Interface edits in a minibinder against a CENP-V/GFA domain-containing protein

The target is a CENP-V/GFA domain-containing protein.

Target sequence: MPLIASCHCGATKIQAPVPTSATECNCTYCARTGAVWAYYKPGEMQMLSQEGEATYSASEAGNLHHFCGRCGMQTWGESPDWASVYNVDGTPKPGFEAGSFPSARIHALNLRLVDDLDWSAIAVEKVDGRNSW

Starting binder sequence: QPPRDLRVATRRLLEERGAESEEDLKRVFKILKRMYGDDFHSAPNRPLKNFLRRLIAEVFEELKEERRNQ

In silico complex, binder last:
Amino acid sequence: MPLIASCHCGATKIQAPVPTSATECNCTYCARTGAVWAYYKPGEMQMLSQEGEATYSASEAGNLHHFCGRCGMQTWGESPDWASVYNVDGTPKPGFEAGSFPSARIHALNLRLVDDLDWSAIAVEKVDGRNSW
Amino acid sequence: QPPRDLRVATRRLLEERGAESEEDLKRVFKILKRMYGDDFHSAPNRPLKNFLRRLIAEVFEELKEERRNQ
Repeated sequence: MPLIASCHCGATKIQAPVPTSATECNCTYCARTGAVWAYYKPGEMQMLSQEGEATYSASEAGNLHHFCGRCGMQTWGESPDWASVYNVDGTPKPGFEAGSFPSARIHALNLRLVDDLDWSAIAVEKVDGRNSW
Repeated sequence: QPPRDLRVATRRLLEERGAESEEDLKRVFKILKRMYGDDFHSAPNRPLKNFLRRLIAEVFEELKEERRNQ
């Protein structure tokens, strides 16, 4: 059964598959939101409602964060899908030159917005986005 | 708008900052991540992180070799 994420006021509702893994990052943005992210390809999430949705981006090339413009909840984000161009070791995939920028996108859903989520069924990885090199 | 040629941008940053130490490379890495990738780091960005680490190391060694040949 899919999950439903909702902002506090109900103006944003998103349906998505139940994830088996998630990420909690300590970078300066994520730490301030308290978000726990599940990742999806475009088309895997269904926007049931988006009334009053707003966006924020810290840089033109980075993540685009969606939040509810009515109640302020960070709902989901989208960013370049770097795995579409580079292998996990950092080498370019076949057909791409070093330095290529992805055209594909990846989506992130804030699992904190899901009521009654069974957290014991989700492997949450803590990622050091602030200091890792 | 950030430069699309990551190798050119990497070399420029290393030169402008007079990079000599690993700490300098870490600073360049953070700048490049913000310019081209993701201020909001997560596990899906591991390919970008590893590409940038490889690129910085490669360009740094090229600059060091050029200095030794002067």

Every structure and every effect on binding described here is a computed prediction, not a measurement.

Trial 1. Does A43I raise, lower or preserve predicted binding relative to the starting design?

Result: It preserves it. Ala43, in the binder's third helix, rests against target Val127, whereas the larger isoleucine only grazes target Thr23. The starting design remains the running best.

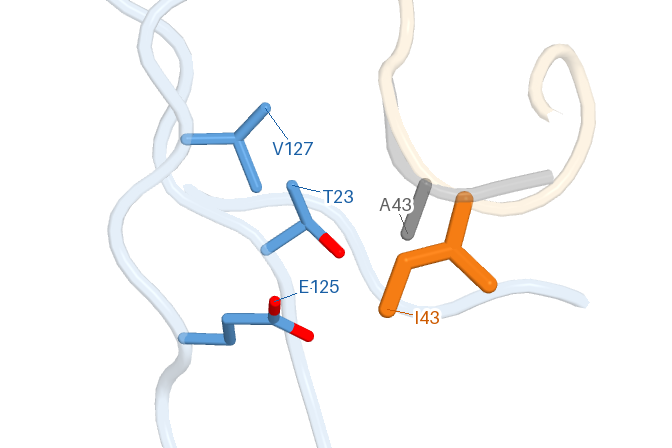
A43I near target Thr23, Glu125 and Val127, with the old side chain gray, the new one orange and target residues blue. Here and below, any dashes link polar atoms that lie close in one sampled model; only those that persist from model to model count as bonds in the text.

Trial 2. In which direction does N45V push predicted binding?

Result: Nowhere; it stays about level. Asn45 in the third helix touches target Trp82, while valine finds no steady partner. Binder Asp39 gains contacts as Phe40 loses some, so the changes may offset each other. The edit is dropped.

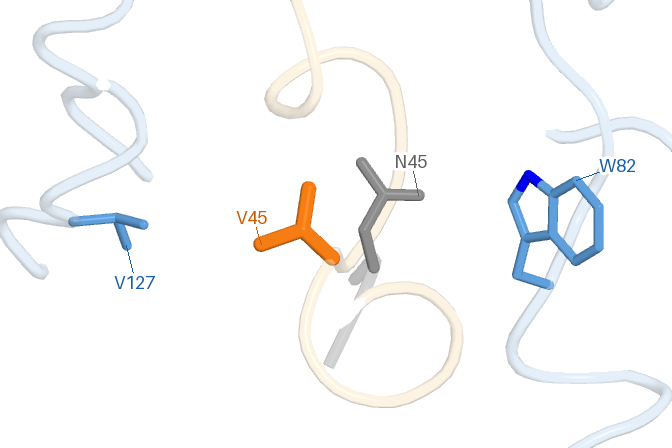
N45V with target Trp82 and Val127.

Trial 3. Does predicted binding rise after P44A?

Result: No, it stays flat. Proline and alanine both meet target Tyr39 from early in the third helix, suggesting that this contact does not need the proline ring. The running best is unchanged.

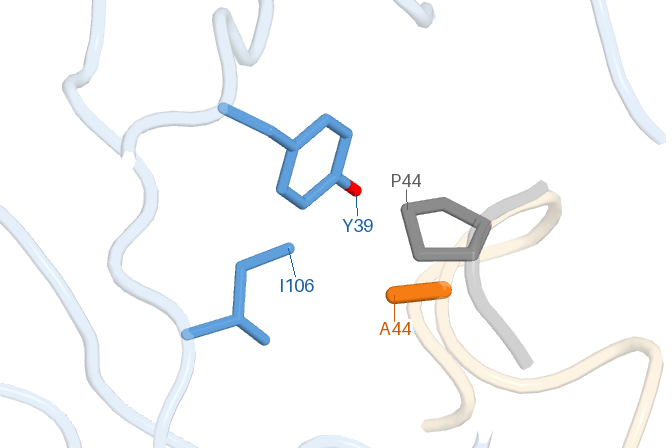
P44A with target Tyr39 and Ile106.

Trial 4. Suppose L6Q+A43K is introduced. What happens to binding?

Result: Predicted binding stays put. In the first helix, Leu6 has no steady partner and glutamine only brushes target Gly99. Lysine at binder position 43 trades target Val127 for Tyr39. The binder shifts on the target without a net gain, and neither edit is kept.

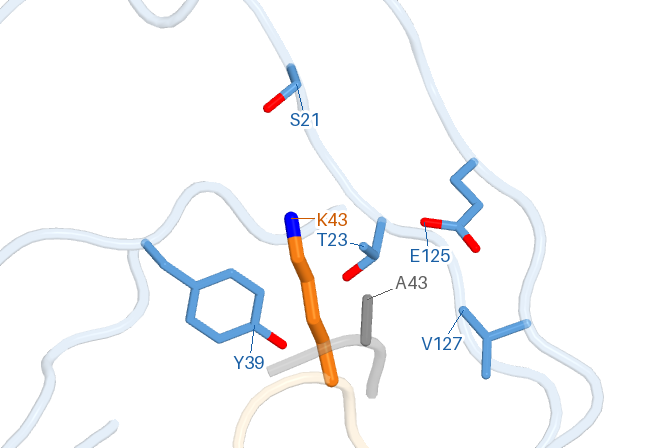
A43K with target Ser21, Thr23, Tyr39, Glu125 and Val127.

Trial 5. How does D38G+F40E affect complex formation?

Result: Complex formation is predicted to be favoured. Both positions lie in the loop before the third helix. Binder Phe40 lies against target Tyr29, Ala58 and His65; glutamate keeps the Tyr29 and His65 contacts and adds a hydrogen bond to His65. Position 38 only skims the target before and after. A polar partner for the histidine may help, as may glycine's backbone freedom, but their effects cannot be separated. Both edits enter the running best.

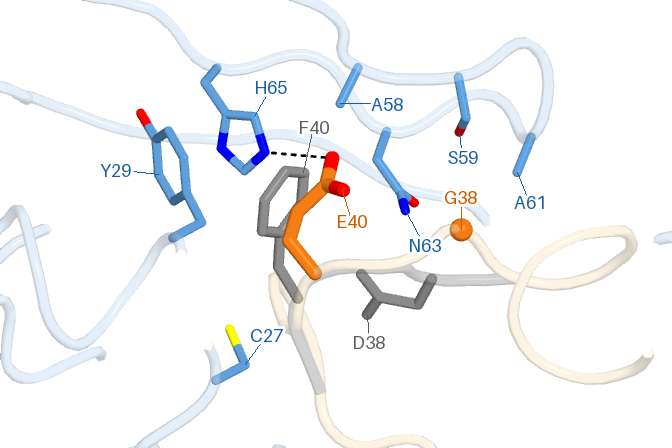
D38G+F40E with target residues including Tyr29, Ala58, Asn63 and His65.

Trial 6. What happens to affinity when E22K is introduced?

Result: Predicted affinity holds steady. Either side chain at this second-helix position scarcely reaches target Trp133, which may be why reversing the charge matters little. The edit is left behind.

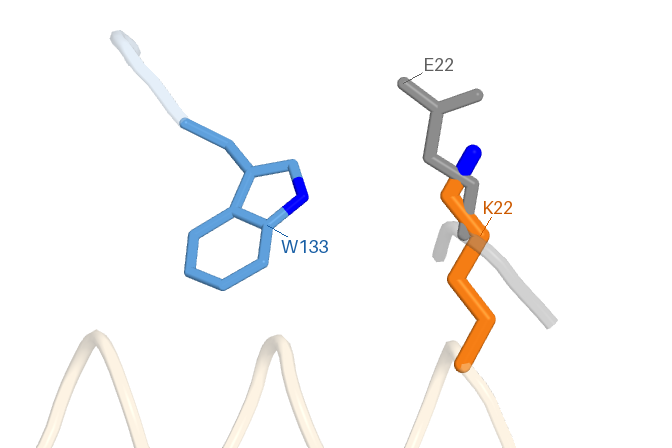
E22K with target Trp133.

Trial 7. Does P47I raise, lower or preserve predicted binding?

Result: It lowers it. Pro47 in the third helix nestles against target Ala83, Tyr86 and Asn87. Isoleucine loses Asn87 and reaches target Trp82 and Val88, while binder Arg46 and Glu40 lose packing. The branched side chain may disturb the surrounding fit, and proline stays.

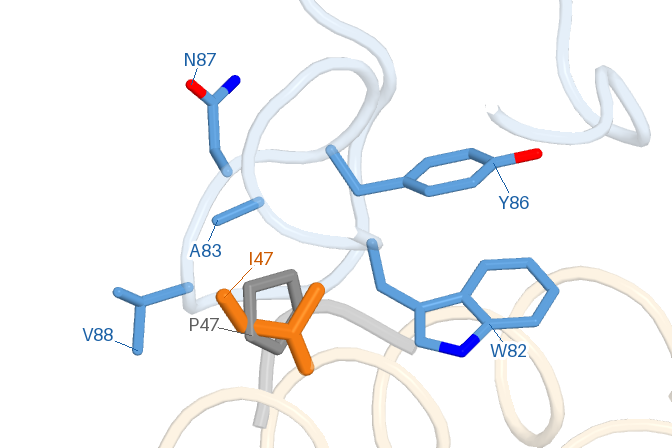
P47I with target Trp82, Ala83, Tyr86, Asn87 and Val88.

Trial 8. In which direction does F51Y push predicted binding?

Result: Neither way to speak of. Both rings, projecting from the third helix, contact target Tyr86, Gly90, Ala98 and Gly99. Tyrosine adds a hydrogen bond to the Gly99 backbone, which may only repay the cost of taking its hydroxyl out of water. The edit is not kept.

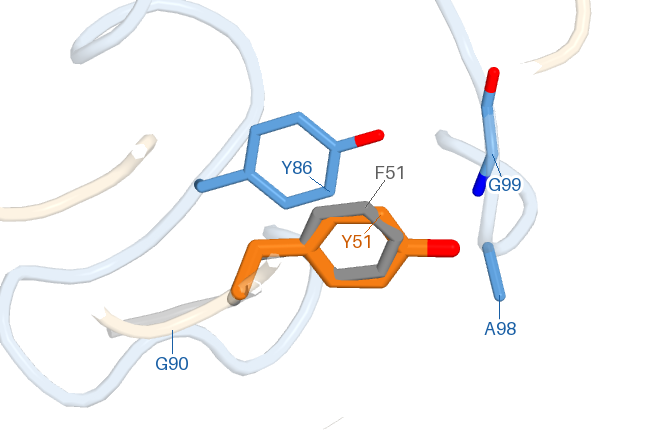
F51Y with target Tyr86, Gly90, Ala98 and Gly99.

Trial 9. Does predicted binding rise after P2H?

Result: No, it stays flat. Pro2, in the binder's opening loop, only grazes target Glu60, and histidine has no lasting contact, so little seems to depend on this side chain. The running best stands.

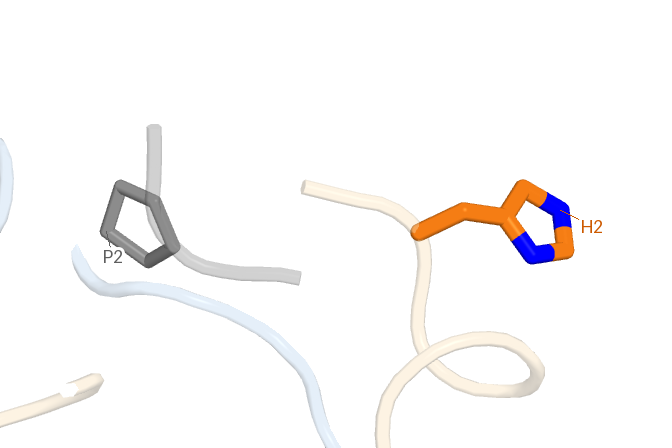
P2H, with the old binder laid onto the new pose and no target residue close enough to draw.

Trial 10. Suppose N50L is introduced. What happens to binding?

Result: Predicted binding decreases sharply. Asn50 in the third helix hydrogen-bonds to the backbone of target Val88 and leans on Asp89. Leucine keeps the Asp89 contact, but its hydrocarbon side chain cannot make the bond, a likely cause of the drop. Binder Arg46 and Pro47 also lose target Val88 and Asn87, respectively. Asparagine stays.

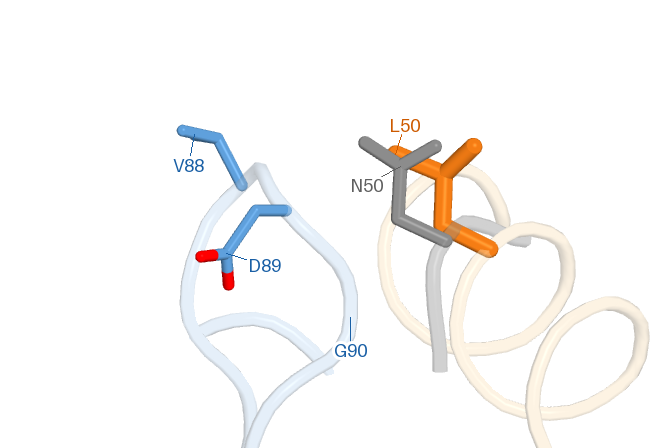
N50L with target Val88, Asp89 and Gly90.

Trial 11. How does P47F affect complex formation?

Result: Complex formation is predicted to be disfavoured. Phenylalanine retains proline's partners and adds target Trp82 and Val88, but binder Arg46 loses Val88 and binder Asn50 loses its packing against target Asp89. As with isoleucine, extra bulk seems to come at the neighbours' expense. Proline is retained.

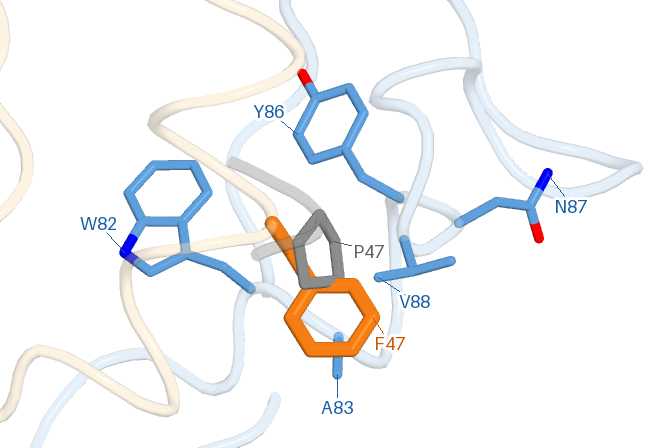
P47F with target Trp82, Ala83, Tyr86, Asn87 and Val88.

Trial 12. What happens to affinity when N50T is introduced?

Result: Predicted affinity falls. Threonine touches target Asp89 and Gly90 but, like leucine, misses the hydrogen bond to the Val88 backbone. Polarity alone appears insufficient without the reach and geometry of asparagine's amide. The edit is dropped.

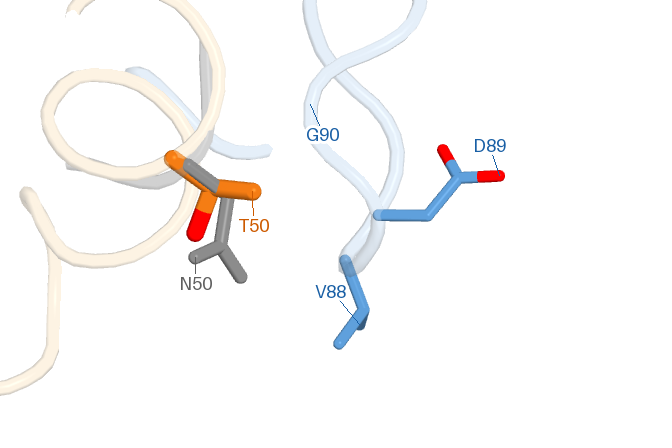
N50T with target Val88, Asp89 and Gly90.

Trial 13. Does F51A raise, lower or preserve predicted binding?

Result: It raises it. Alanine keeps target Tyr86 and Gly90 while giving up Ala98 and Gly99. The binder shifts: its Leu6 now meets target Trp82 and forms a backbone-to-backbone hydrogen bond with Gly99, and its Tyr36 reaches target Ala61. Removing the ring plausibly makes room for this seating, which tyrosine would not. F51A joins the running best.

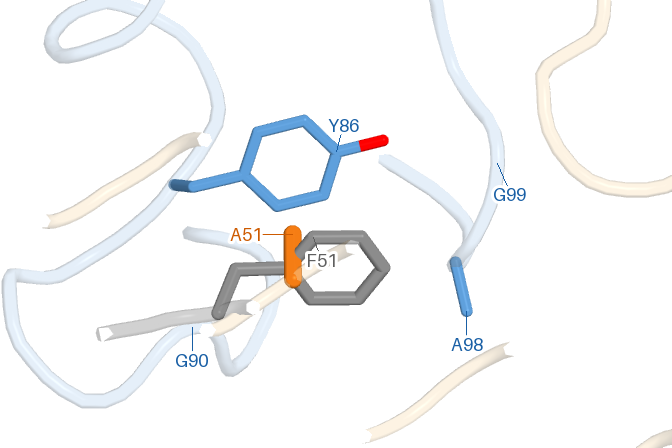
F51A with target Tyr86, Gly90, Ala98 and Gly99.

Trial 14. In which direction does Q1N+L6R push predicted binding?

Result: Steeply downward. At the binder's tip, asparagine loses Gln1's faint contact with target Glu60. Binder Arg6 hydrogen-bonds to the target Gly99 backbone and touches Phe101, but lacks leucine's packing against Trp82 and Gly99. Putting a charge in that hydrophobic contact may be costly, though neither edit is tested alone. Both are dropped.

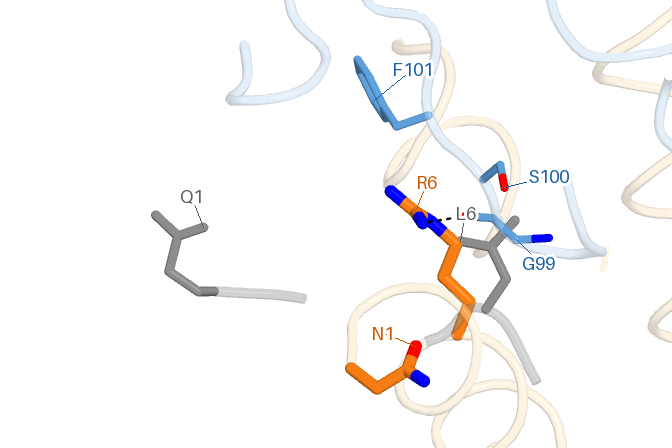
Q1N+L6R with target Gly99, Ser100 and Phe101, the old binder laid onto the new pose.

Trial 15. Does predicted binding rise after Y36V+D39G?

Result: No, it stays about level. Tyr36 in the second helix contacts target Ala61, Trp82 and Phe101, while valine keeps only Trp82. Binder loop position 39 goes from brushing target Trp133 to brushing Cys27 and Thr28. The contacts do not explain why the lost packing is tolerated. Neither edit is kept.

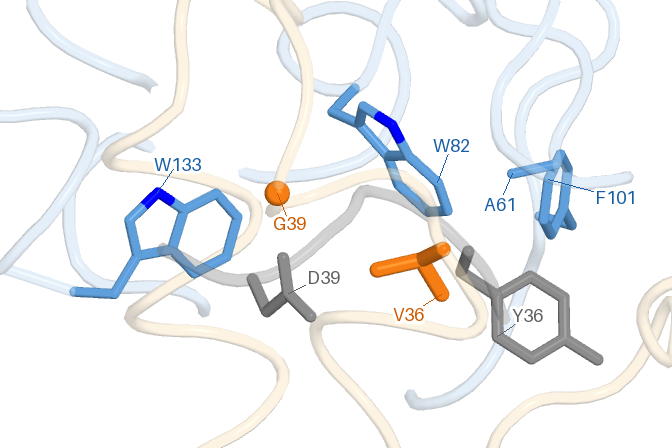
Y36V+D39G with target Ala61, Trp82, Phe101 and Trp133.

Trial 16. Suppose P44V is introduced. What happens to binding?

Result: Predicted binding increases. In the running best, Pro44 no longer has a steady target contact. Valine regains target Tyr39, and binder Met35 gains a backbone-to-backbone hydrogen bond with target Glu60. The branched hydrophobic side chain may suit the aromatic ring in this pose; alanine was neutral in a design where proline already reached it. P44V is carried forward.

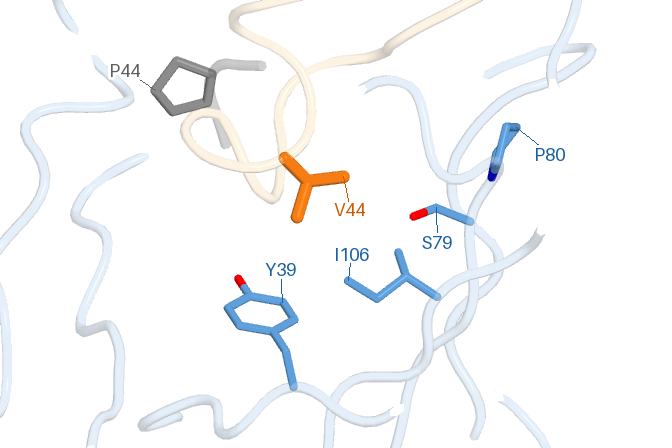
P44V with target Tyr39, Ser79, Pro80 and Ile106, the old binder laid onto the new pose.

The overall best design carries D38G+F40E+P44V+F51A. It is predicted to bind far better than the start, and its interface is modelled with confidence.

Final binder sequence: QPPRDLRVATRRLLEERGAESEEDLKRVFKILKRMYGGDEHSAVNRPLKNALRRLIAEVFEELKEERRNQ

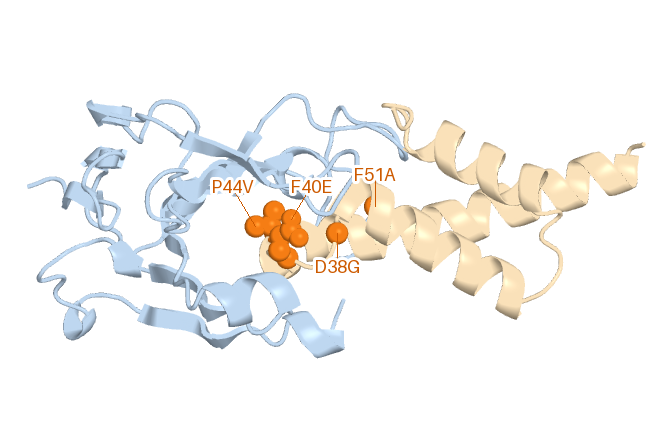
The whole final complex, with the target pale blue, the binder pale orange and side chains that differ from the start as orange spheres.

The predictions favour a binder whose third helix follows the target from Trp82 to Gly90. On that helix they prefer a compact proline at 47, asparagine at 50 to bond with the target Val88 backbone, a small alanine at 51, and hydrophobic valine at 44 against target Tyr39. Elsewhere in the binder, they favour Gly38 and Glu40 as a pair, with the glutamate beside target Tyr29, Asn63 and His65, and probably leucine at 6 against target Trp82 and Gly99.

The predictions argue against bulk at binder position 47, an aromatic ring at 51, any loss of the hydrogen bond from 50, and Q1N+L6R. On this target, a side chain that touches more residues need not improve predicted binding; leaving room for the rest of the binder to settle appears to matter more.